# Side-chain chemistry of a minibinder against a TauD/TfdA-like domain

A protein surface that mixes aromatic and aliphatic side chains with amides and charges poses two problems at once. A binder must cover the nonpolar groups closely enough to displace water, yet leave the neighbouring polar groups with hydrogen-bonding partners. The site considered here, on a TauD/TfdA-like domain-containing protein from Sphingomonadales, is such a surface, formed largely by strands and loops.

Target sequence: MATQTTRSGPVPPHPVHSDGASLQSVDRGEIRAAIERHGAVLLRGFATTVEDFGDLGLDLCSAPSYNESPHREVLQGESSVQTVNLGVDPFPLHPELSREPWRPDLAMFACFDPPEVGGQTNICDGIAIAENLPAEVQSQLANGNLFYIRPASPEMLRFWLGTDTPDDALLNNPPETCPYWFRRSGDRILRGFTRPALEPTLFGHGKAFANFVLFARDYLRMPNIPLLDGKPISDDMVDDIRSTARALTYSHEWQQGDVVLLDNSRFMHGRKAIASAENRRIATFFGYLKGIERREGEPPDPIWRRETFIPPDLPEGT

Starting design, a 63-residue minibinder: MDEEFRKKSKEVFERLKARGGKVSAREVFDETLKELGIDPNTRQARRLMFLFMLFLGELVKDA

Co-folded model of the target and the binder:
């Protein structure tokens, strides 16, 4: 029998309901266990405040992740909570900060003011994507490596290497804590890293398609970040990935007080176009989960897991 | 080692290609490490994967 098309429709995040309890009352161990088991969790019906949302993130994480908004709304003092981008454009599925080796483990979203029309957050299980790709695509990705390569800026070189004029000895043997490799190429220095195209997830449920490919191709229009085994990913392969992901995408309808928590190693997220941005207020928190000292492929003792880390030349998305 | 790895990887690629069938980048890399006696679970091997990806990209551009 030919393999029947695996029917794996959109699966909503695992719900945890309340009748108005404070978000402070939720058992952090129970939420951590739900993230480990399900990868996507919805807290609904809680009395959610900005402060309580931030506290939840800090209780689950060893450190918050970098927040890229220079105008992050600081609602009551410094917080790792900020509003999402206020534009109306849709965003393709991606893990948060997935073009960088210091991507967070956890992506959290809270709705304080739901949109009237549009603006659903799209959520897709990267393990389900990997399992439902056409067989030829599965085969190529199972043995494939994604390669993220770009020129290093002077700021990046100073931060990771201690100088913006590194010699070849330093480029060939960067500090053990540096997550990048380097190569001199003419008058430029290239920096990059690799990841398996289908990557084991944090909690052992399988290998996921959870990477920057769709965002780079469909939003940024950048066909070379990442490369697959040294080559741009073909339009046909990207089409297959997009179609598979689309069939498996759950579009979350926000209600006031909702909190969504995603295992960023497994689930990709995106957004539908927003018909009206007025009065919409959704906040984010990204971080590294407590108890995870190091993900496979990271350098030893990654600083971003121990403290707030501000990367030197992070482009916002352009 | 960088030049030695580059040469060996080309030799491995041509040998595997001559057998027929599909040859993946992963197979070439794994066999190259084996032939050079390099432990795949080392920092050296991770750096060589980065270089291997660059070499593959260079070959594609030249073709």
């Amino acid at each position: 029998m030919a393999t029947q098309t695996t029917r794996s429709g959109p699966v909503p995040p695992h719900p945890v309901h309340s009748d108005g309890a404070s978000l402070q009352s939720v058992d952090r161990g129970e939420i951590r266990a739900a993230i480990e088991r399900h990868g996507a969790v919805l807290l609904r019906g809680f009395a959610t405040t900005v402060e309580d949302f931030g506290d939840l993130g800090l209780d689950l994480c060893s450190a918050p992740s970098y927040n890229e908004s220079p105008h992050r709304e600081v609602l009551q003092g410094e917080s790792s909570v900020q509003t999402v981008n206020l534009g109306v454009d849709p965003f393709p599925l991606h893990p948060e900060l997935s073009r960088e080796p210091w991507r967070p483990d956890l992506a959290m979203f809270a709705c304080f003011d739901p949109p009237e029309v549009g603006g659903q957050t799209n959520i897709c299980d990267g393990i389900a994507i990997a399992e439902n790709l056409p067989a030829e695509v599965q085969s190529q990705l199972a043995n494939g490596n994604l390669f993220y390569i770009r020129p290093a800026s002077p700021e990046m070189l100073r931060f990771w290497l201690g100088t913006d004029t590194p010699d070849d000895a330093l480029l060939n043997n960067p500090p053990e804590t540096c997550p990048y490799w380097f190569r001199r190429s003419g008058d430029r220095i290239l920096r990059g890293f690799t990841r398996p195209a289908l990557e084991p997830t944090l909690f052992g449920h399988g290998k996921a398609f959870a990477n920057f490919v769709l965002f780079a191709r469909d939003y940024l229009r950048m066909p070379n970040i990442p490369l697959l085994d040294g080559k741009p990913i073909s339009d046909d392969m990207v089409d297959d990935i997009r179609s598979t992901a689309r069939a498996l995408t759950y579009s979350h309808e926000w209600q006031q007080g909702d909190v969504v928590l995603l295992d960023n190693s497994r689930f990709m997220h995106g957004r539908k176009a927003i018909a009206s941005a007025e009065n919409r207020r959704i906040a984010t928190f990204f971080g590294y989960l407590k108890g995870i000292e190091r993900r496979e492929g990271e350098p030893p003792d990654p600083i971003w897991r121990r403290e707030t880390f501000i990367p030197p030349d992070l482009p916002e998305g352009t | 080692m960088d030049e030695e790895f580059r040469k060996k990887s080309k030799e491995v690629f041509e040998r595997l290609k001559a057998r027929g069938g599909k040859v993946s980048a992963r197979e070439v890399f794994d066999e190259t490490l084996k032939e050079l006696g390099i432990d795949p679970n080392t920092r050296q091997a991770r750096r060589l994967m980065f270089l291997f990806m660059l070499f593959l990209g260079e070959l594609v551009k030249d073709a």

All structures and binding outcomes below come from computational prediction, and none has been measured. The binder meets the site mainly through its third helix. Mutations are always in the binder, and each variant is made from, and compared with, the running best, which is initially the starting design.

## Arginine 26 to lysine

Arg26, in the binder's second helix, packs against target Asn143 and is here mutated to lysine. The predicted effect on binding is positive, and this variant becomes the running best. Lys26 keeps both the positive charge and the contact with Asn143. Its slimmer tip may fit more easily beside the amide, although the contacts reveal no clear cause.

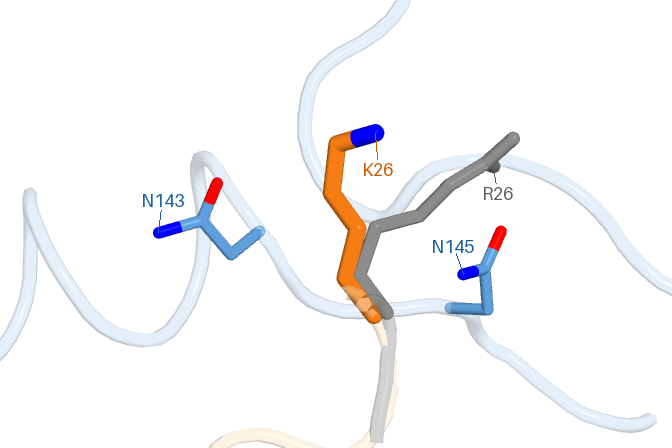
Arginine 26 to lysine near target Asn143 and Asn145, with the old side chain in gray, the new one in orange and target residues in blue. Throughout, dashed lines are the polar contacts of just the one model drawn; only those that persist from model to model count as bonds in the text.

## Leucine 56 to isoleucine and glycine 57 to phenylalanine

In the third helix, Leu56 rests on target Asp229, while Gly57 only grazes target Gly230. With isoleucine and phenylalanine in their places, the variant's modelled binding outperforms the running best, and both mutations are carried forward.

Ile56 lies along the target loop at Asp229, Gly230 and Lys231, and Phe57 reaches target Leu227, though binder Met49 loses contact with target Asn145. Broader coverage of the loop probably helps, as may the removal of a flexible glycine from a helix. Neither mutation can be credited alone.

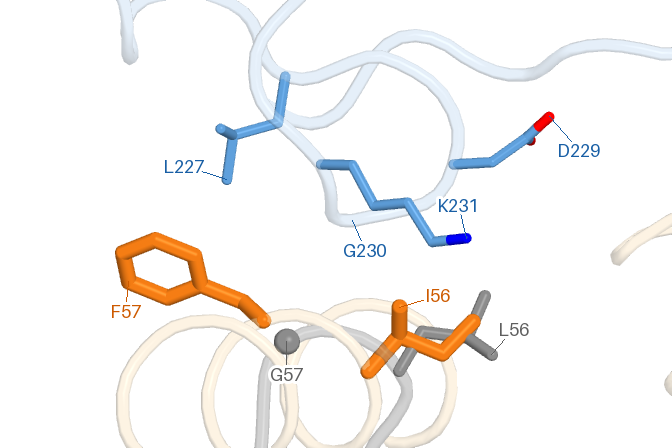
Leucine 56 to isoleucine and glycine 57 to phenylalanine, with target Leu227, Asp229, Gly230 and Lys231.

## Methionine 49 to histidine

Met49, a third-helix residue lying against target Thr194, becomes histidine. One would expect this variant to bind about as tightly as the running best, which is retained. His49 packs against target Asn145 and Thr194 and forms a hydrogen bond to the threonine. The cost of stripping water from these polar groups may cancel the benefit of pairing them.

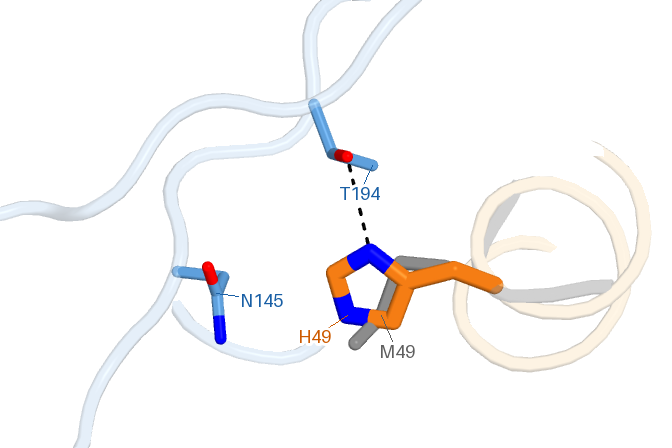
Methionine 49 to histidine beside target Asn145 and Thr194.

## Lysine 22 to asparagine, lysine 26 to phenylalanine, phenylalanine 50 to glycine and methionine 53 to phenylalanine

Binder Lys22, in a loop, forms a salt bridge with target Glu136, and Lys26 touches target Asn143. In the third helix, Phe50 sits among target Phe147, Ile149, Trp181, Phe182 and Gly192, while Met53 meets target Phe147 and Asp229. With all four mutated, the predicted grip loosens greatly, and the variant is discarded.

No reliable bound arrangement emerges. Glycine at position 50 would vacate an aromatic patch and destabilize the helix, making it a plausible cause, but the other mutations may contribute.

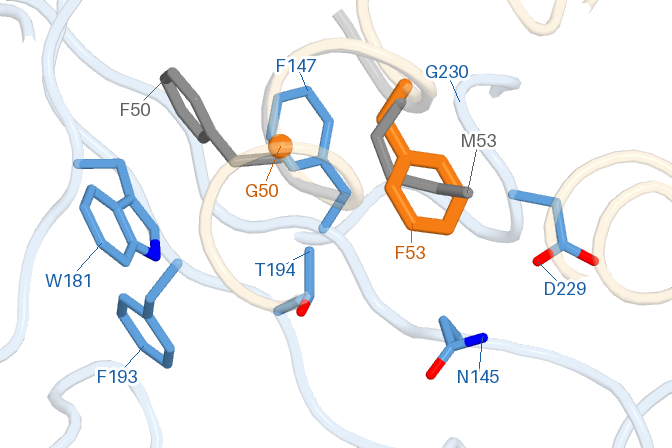
Phenylalanine 50 to glycine and methionine 53 to phenylalanine, overlaid on the earlier pose near target Phe147, Trp181 and Asp229.

## Serine 24 to threonine, methionine 49 to histidine, leucine 59 to methionine and lysine 61 to arginine

Of these binder residues, only Met49 has a steady partner, target Thr194. Ser24 lies in a loop, and Leu59 and Lys61 lie late in the third helix. The computed effect of the four mutations on binding is positive, and all pass into the running best.

His49 again touches target Asn145 and hydrogen-bonds to Thr194, while Thr24, Met59 and Arg61 make no lasting contact with the target. Since histidine alone was neutral, the gain seems to need at least one of the other mutations, perhaps acting through the binder's own fold. The contacts do not explain it.

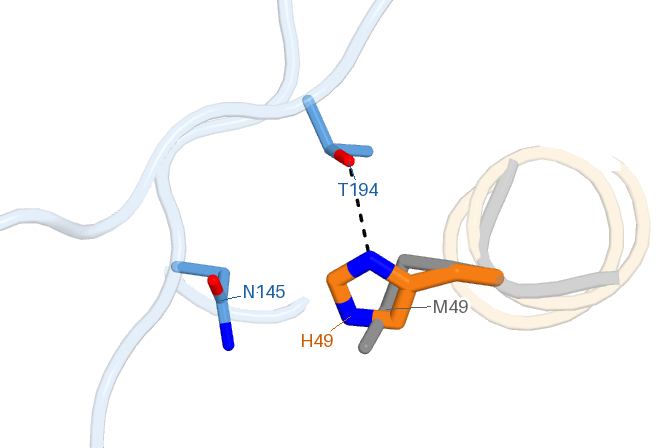
Methionine 49 to histidine in the combined variant, with target Asn145 and Thr194.

## Glutamate 3 to serine, leucine 51 to valine, leucine 54 to histidine and phenylalanine 57 to asparagine

Glu3, in the first helix, only brushes target Arg183. In the third helix, Leu51 packs against that arginine, Leu54 against both it and target Phe147, and Phe57 against target Leu227. In predicted binding, the variant with these four mutations falls far short of the running best and is set aside.

Its position on the target is uncertain. Histidine and asparagine bring polar groups to places that made nonpolar contacts, and valine shortens another packing residue. These changes probably erode the hydrophobic face together, though their shares cannot be separated.

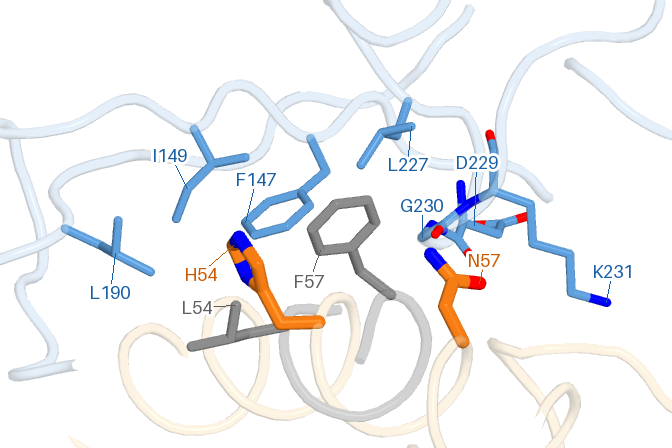
Leucine 54 to histidine and phenylalanine 57 to asparagine, overlaid on the earlier pose near target Phe147, Ile149 and Leu227.

## Leucine 54 to valine

Leu54, which bridges target Phe147 and Arg183, is shortened to valine. One would expect this variant to bind more weakly than the running best, so leucine stays.

Val54 touches the same residues, but the contacts around target Arg183 rearrange. Binder Glu58 gains a salt bridge to it, binder Asp2 loses one, and Leu51 no longer packs against it. Valine's shorter reach and poorer helix propensity may disturb the local fit.

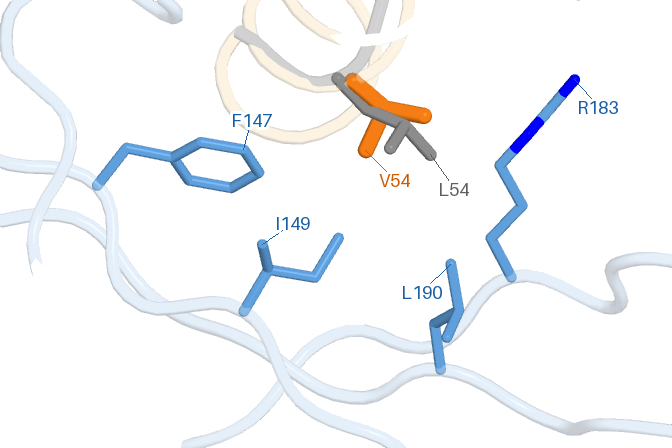
Leucine 54 to valine among target Phe147, Ile149, Arg183 and Leu190.

## Lysine 26 to arginine, histidine 49 to methionine, methionine 53 to phenylalanine and leucine 54 to valine

Lys26 contacts target Asn143, and His49 contacts target Asn145 and Thr194. Met53 packs against target Phe147, Thr194 and Asp229, and Leu54 against target Phe147 and Arg183. When all four are mutated, the modelled grip loosens sharply, and none of the changes is kept.

The complex has no dependable geometry. Arg26 and Val54 have each already compared unfavorably with the residues they replace, and a rigid ring at position 53 may crowd a space that suits flexible methionine. The ring is not tested alone, so that reading is tentative.

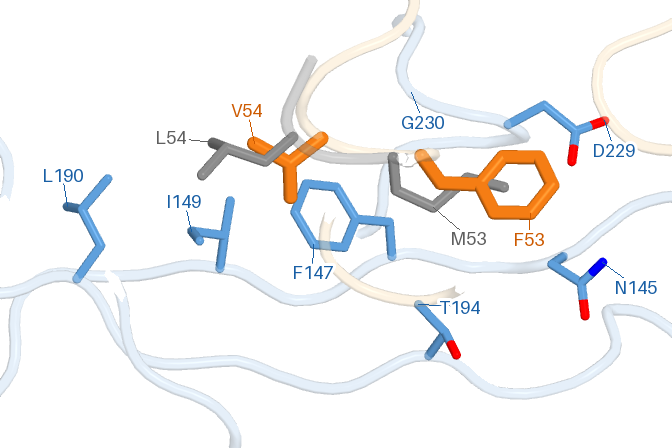
Methionine 53 to phenylalanine and leucine 54 to valine, overlaid on the earlier pose near target Phe147, Thr194 and Asp229.

## Arginine 47 to methionine

Arg47, in the third helix, hydrogen-bonds to the side chain and backbone of target Asn172 and packs against that residue and target Trp181. The predicted effect of its mutation to methionine is strongly negative, and arginine is retained.

The binder adopts a different pose, with Met47 against target Gly54, Asp55 and Leu58, outside the original site. Methionine offers a long chain but no hydrogen-bond donor, which suggests that arginine's polar head helps fix the binder's position.

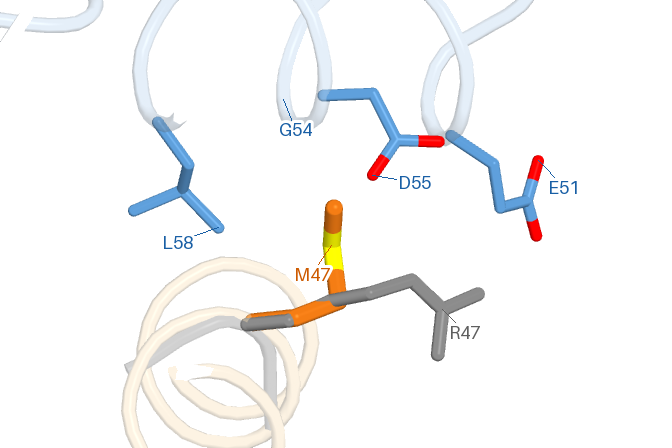
Arginine 47 to methionine, with the old binder overlaid on the new pose near target Glu51, Gly54, Asp55 and Leu58.

## Phenylalanine 50 to leucine and phenylalanine 55 to isoleucine

Phe50 occupies the patch around target Phe147 and Trp181, whereas Phe55, also in the third helix, scarcely reaches target Arg183. With both rings exchanged for aliphatic chains, computed binding greatly underperforms the running best, and the variant is dropped.

No trustworthy pose is found. Leucine is hydrophobic but may lack the broad, flat face that the patch accommodates. An effect of Ile55 on the binder's fold cannot be excluded.

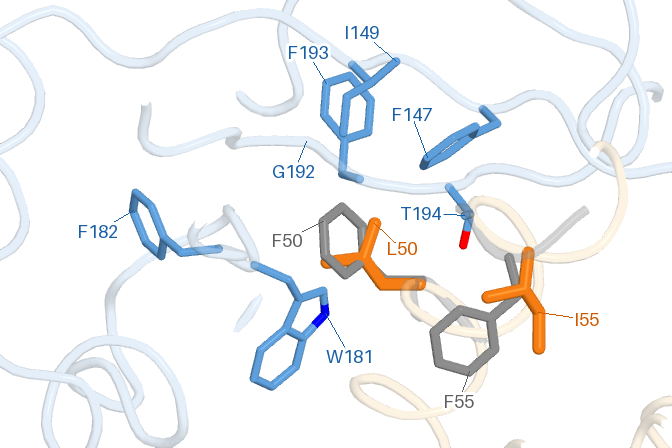
Phenylalanine 50 to leucine and phenylalanine 55 to isoleucine, overlaid on the earlier pose with target Phe147, Ile149, Trp181 and Phe182.

## Phenylalanine 50 to glutamine

Here Phe50 alone is mutated, placing glutamine where the ring met target Phe147, Ile149, Trp181, Phe182 and Gly192. One would expect this variant to bind far more weakly than the running best, which stands.

The binder has no well-defined placement, and this time a single mutation is responsible. An amide probably covers the nonpolar patch poorly and would give up water with little compensation.

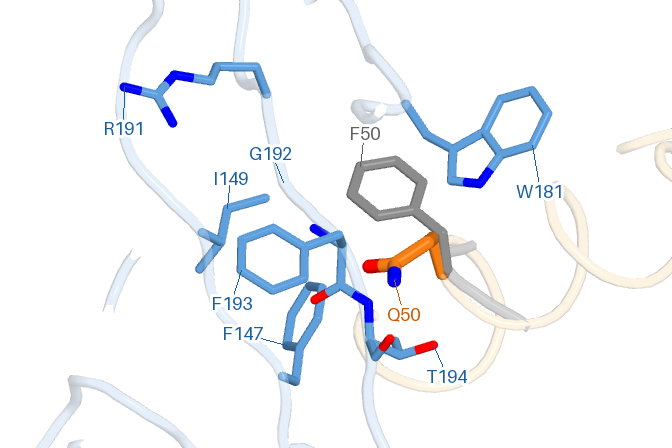
Phenylalanine 50 to glutamine, overlaid on the earlier pose among target Phe147, Ile149, Trp181 and Gly192.

## Phenylalanine 50 to tyrosine and isoleucine 56 to tyrosine

Tyrosine replaces both Phe50, in the aromatic patch, and Ile56, which lies along target Asp229, Gly230 and Lys231. The predicted grip becomes much looser, and neither mutation is adopted.

Again the binder cannot be placed with confidence. The hydroxyl of Tyr50 may find neither room nor a partner, or Tyr56 may be too bulky for the loop. The pair cannot distinguish these explanations.

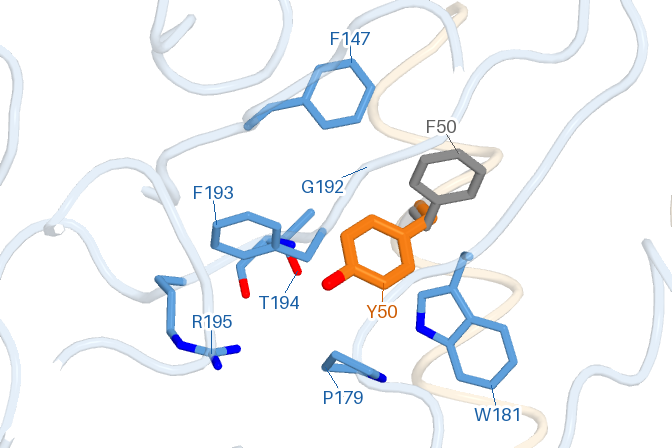
Phenylalanine 50 to tyrosine, overlaid on the earlier pose near target Phe147, Trp181 and Gly192.

## Lysine 26 to glutamine, arginine 43 to alanine, arginine 47 to glutamine and isoleucine 56 to alanine

Arg43, in the third helix, hydrogen-bonds to target Asn173 and the backbone of Pro174 and Pro175, and packs against target Glu176 and Trp181. Arg47 engages target Asn172 and Trp181, Lys26 touches target Asn143, and Ile56 covers the loop around target Gly230. The modelled effect of these four mutations on binding is severely negative, leaving the running best unchanged.

No convincing complex results. Removing both arginines probably dismantles the hydrogen bonding to the target's proline-containing loop, while Ala56 offers less packing surface. The separate contribution of Arg43 remains unknown.

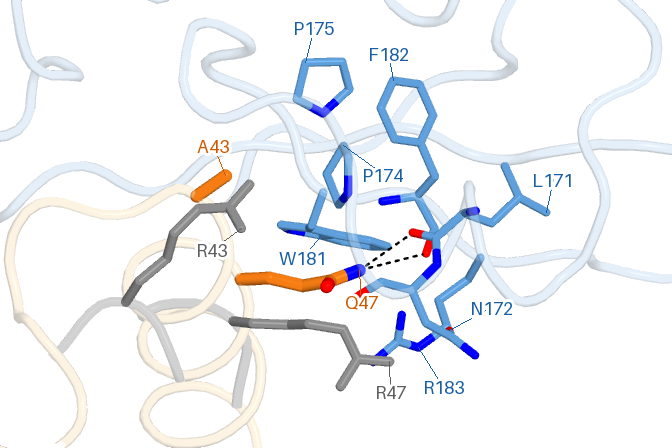
Arginine 47 to glutamine and arginine 43 to alanine near target Asn172, Pro174, Pro175 and Trp181.

## Arginine 47 to glutamine

Arg47, the partner of target Asn172 and Trp181, is now the only residue changed. The glutamine variant's predicted binding falls well below that of the running best, and it is not carried forward.

Its bound pose is unresolved. Glutamine can donate hydrogen bonds, but it is shorter and uncharged. Together with the methionine result, this suggests that the position depends on arginine's combination of reach, charge and hydrogen-bond donors.

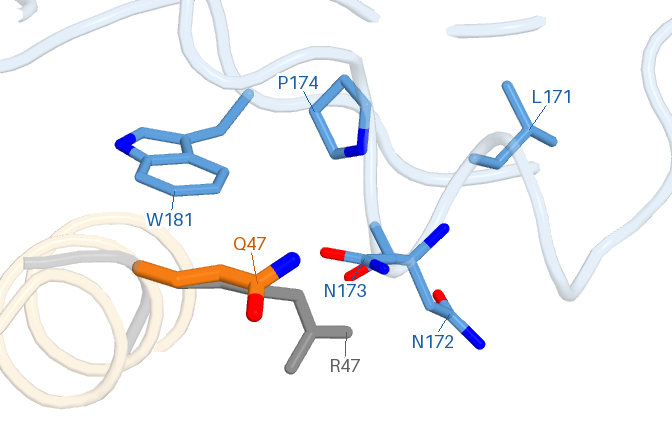
Arginine 47 to glutamine, overlaid on the earlier pose near target Asn172, Asn173 and Trp181.

## Methionine 53 to aspartate

Met53, which lies among target Phe147, Thr194 and Asp229, becomes aspartate. One would expect much weaker binding than with the running best, so methionine remains.

The prediction settles on no credible pose. A short carboxylate would lose nonpolar contact with Phe147 and bring a like charge close to Asp229, either of which could account for the decline.

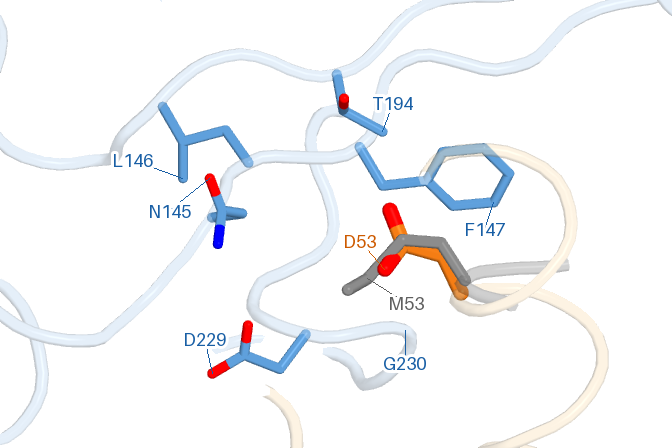
Methionine 53 to aspartate, overlaid on the earlier pose near target Phe147, Thr194 and Asp229.

## Phenylalanine 57 to tyrosine

Phe57, packed against target Leu227, gains a hydroxyl by mutation to tyrosine. The computed grip neither tightens nor loosens appreciably, and the running best keeps phenylalanine. Tyr57 preserves the contact with Leu227, so the ring appears to do the work, with the hydroxyl tolerated but adding little.

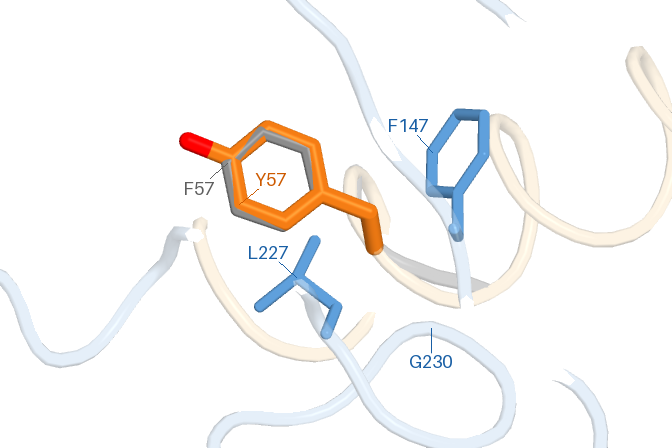
Phenylalanine 57 to tyrosine beside target Phe147, Leu227 and Gly230.

## The final design

The best design overall carries Thr24, Lys26, His49, Ile56, Phe57, Met59 and Arg61 in place of the starting residues. It is predicted to bind far better than the starting design, with a confidently modelled interface.

Final sequence: MDEEFRKKSKEVFERLKARGGKVTAKEVFDETLKELGIDPNTRQARRLHFLFMLFIFEMVRDA

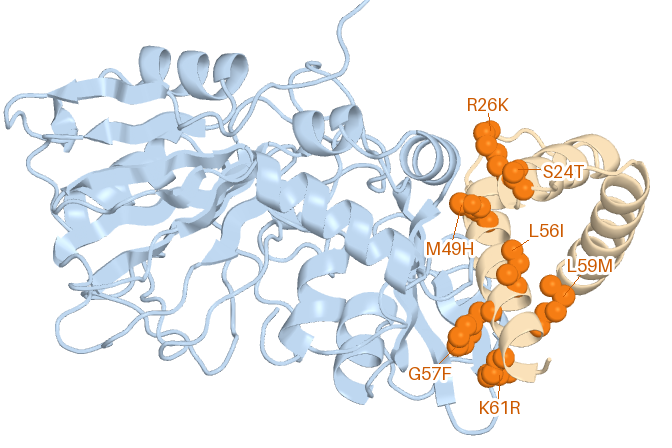
The final complex, with the target in pale blue, the binder in pale orange and side chains that differ from the start as orange spheres.

## What the target asks of a binder

The predictions favor a helix that presents a hydrophobic face with polar anchors at one end. At its center, binder Phe50 covers the patch around target Phe147 and Trp181, and every variant that replaces it fares far worse, although only glutamine is tested alone. Beside it, position 53 favors methionine over aspartate, and position 54 favors leucine over the shorter valine.

At the polar end, the predictions favor arginine at binder position 47, bonded to target Asn172. Binder Arg43 makes neighbouring hydrogen bonds and appears worth keeping, though it is never changed in isolation. At the other end, isoleucine at position 56 together with an aromatic ring at 57, either phenylalanine or tyrosine, suits the target loop from Leu227 to Lys231. Lysine is preferred to arginine at position 26, while position 49 accepts methionine or histidine.

The changes to avoid, on this computed evidence, are polar or smaller side chains in the hydrophobic center, a negative charge at position 53 near target Asp229, and the loss of arginine at position 47.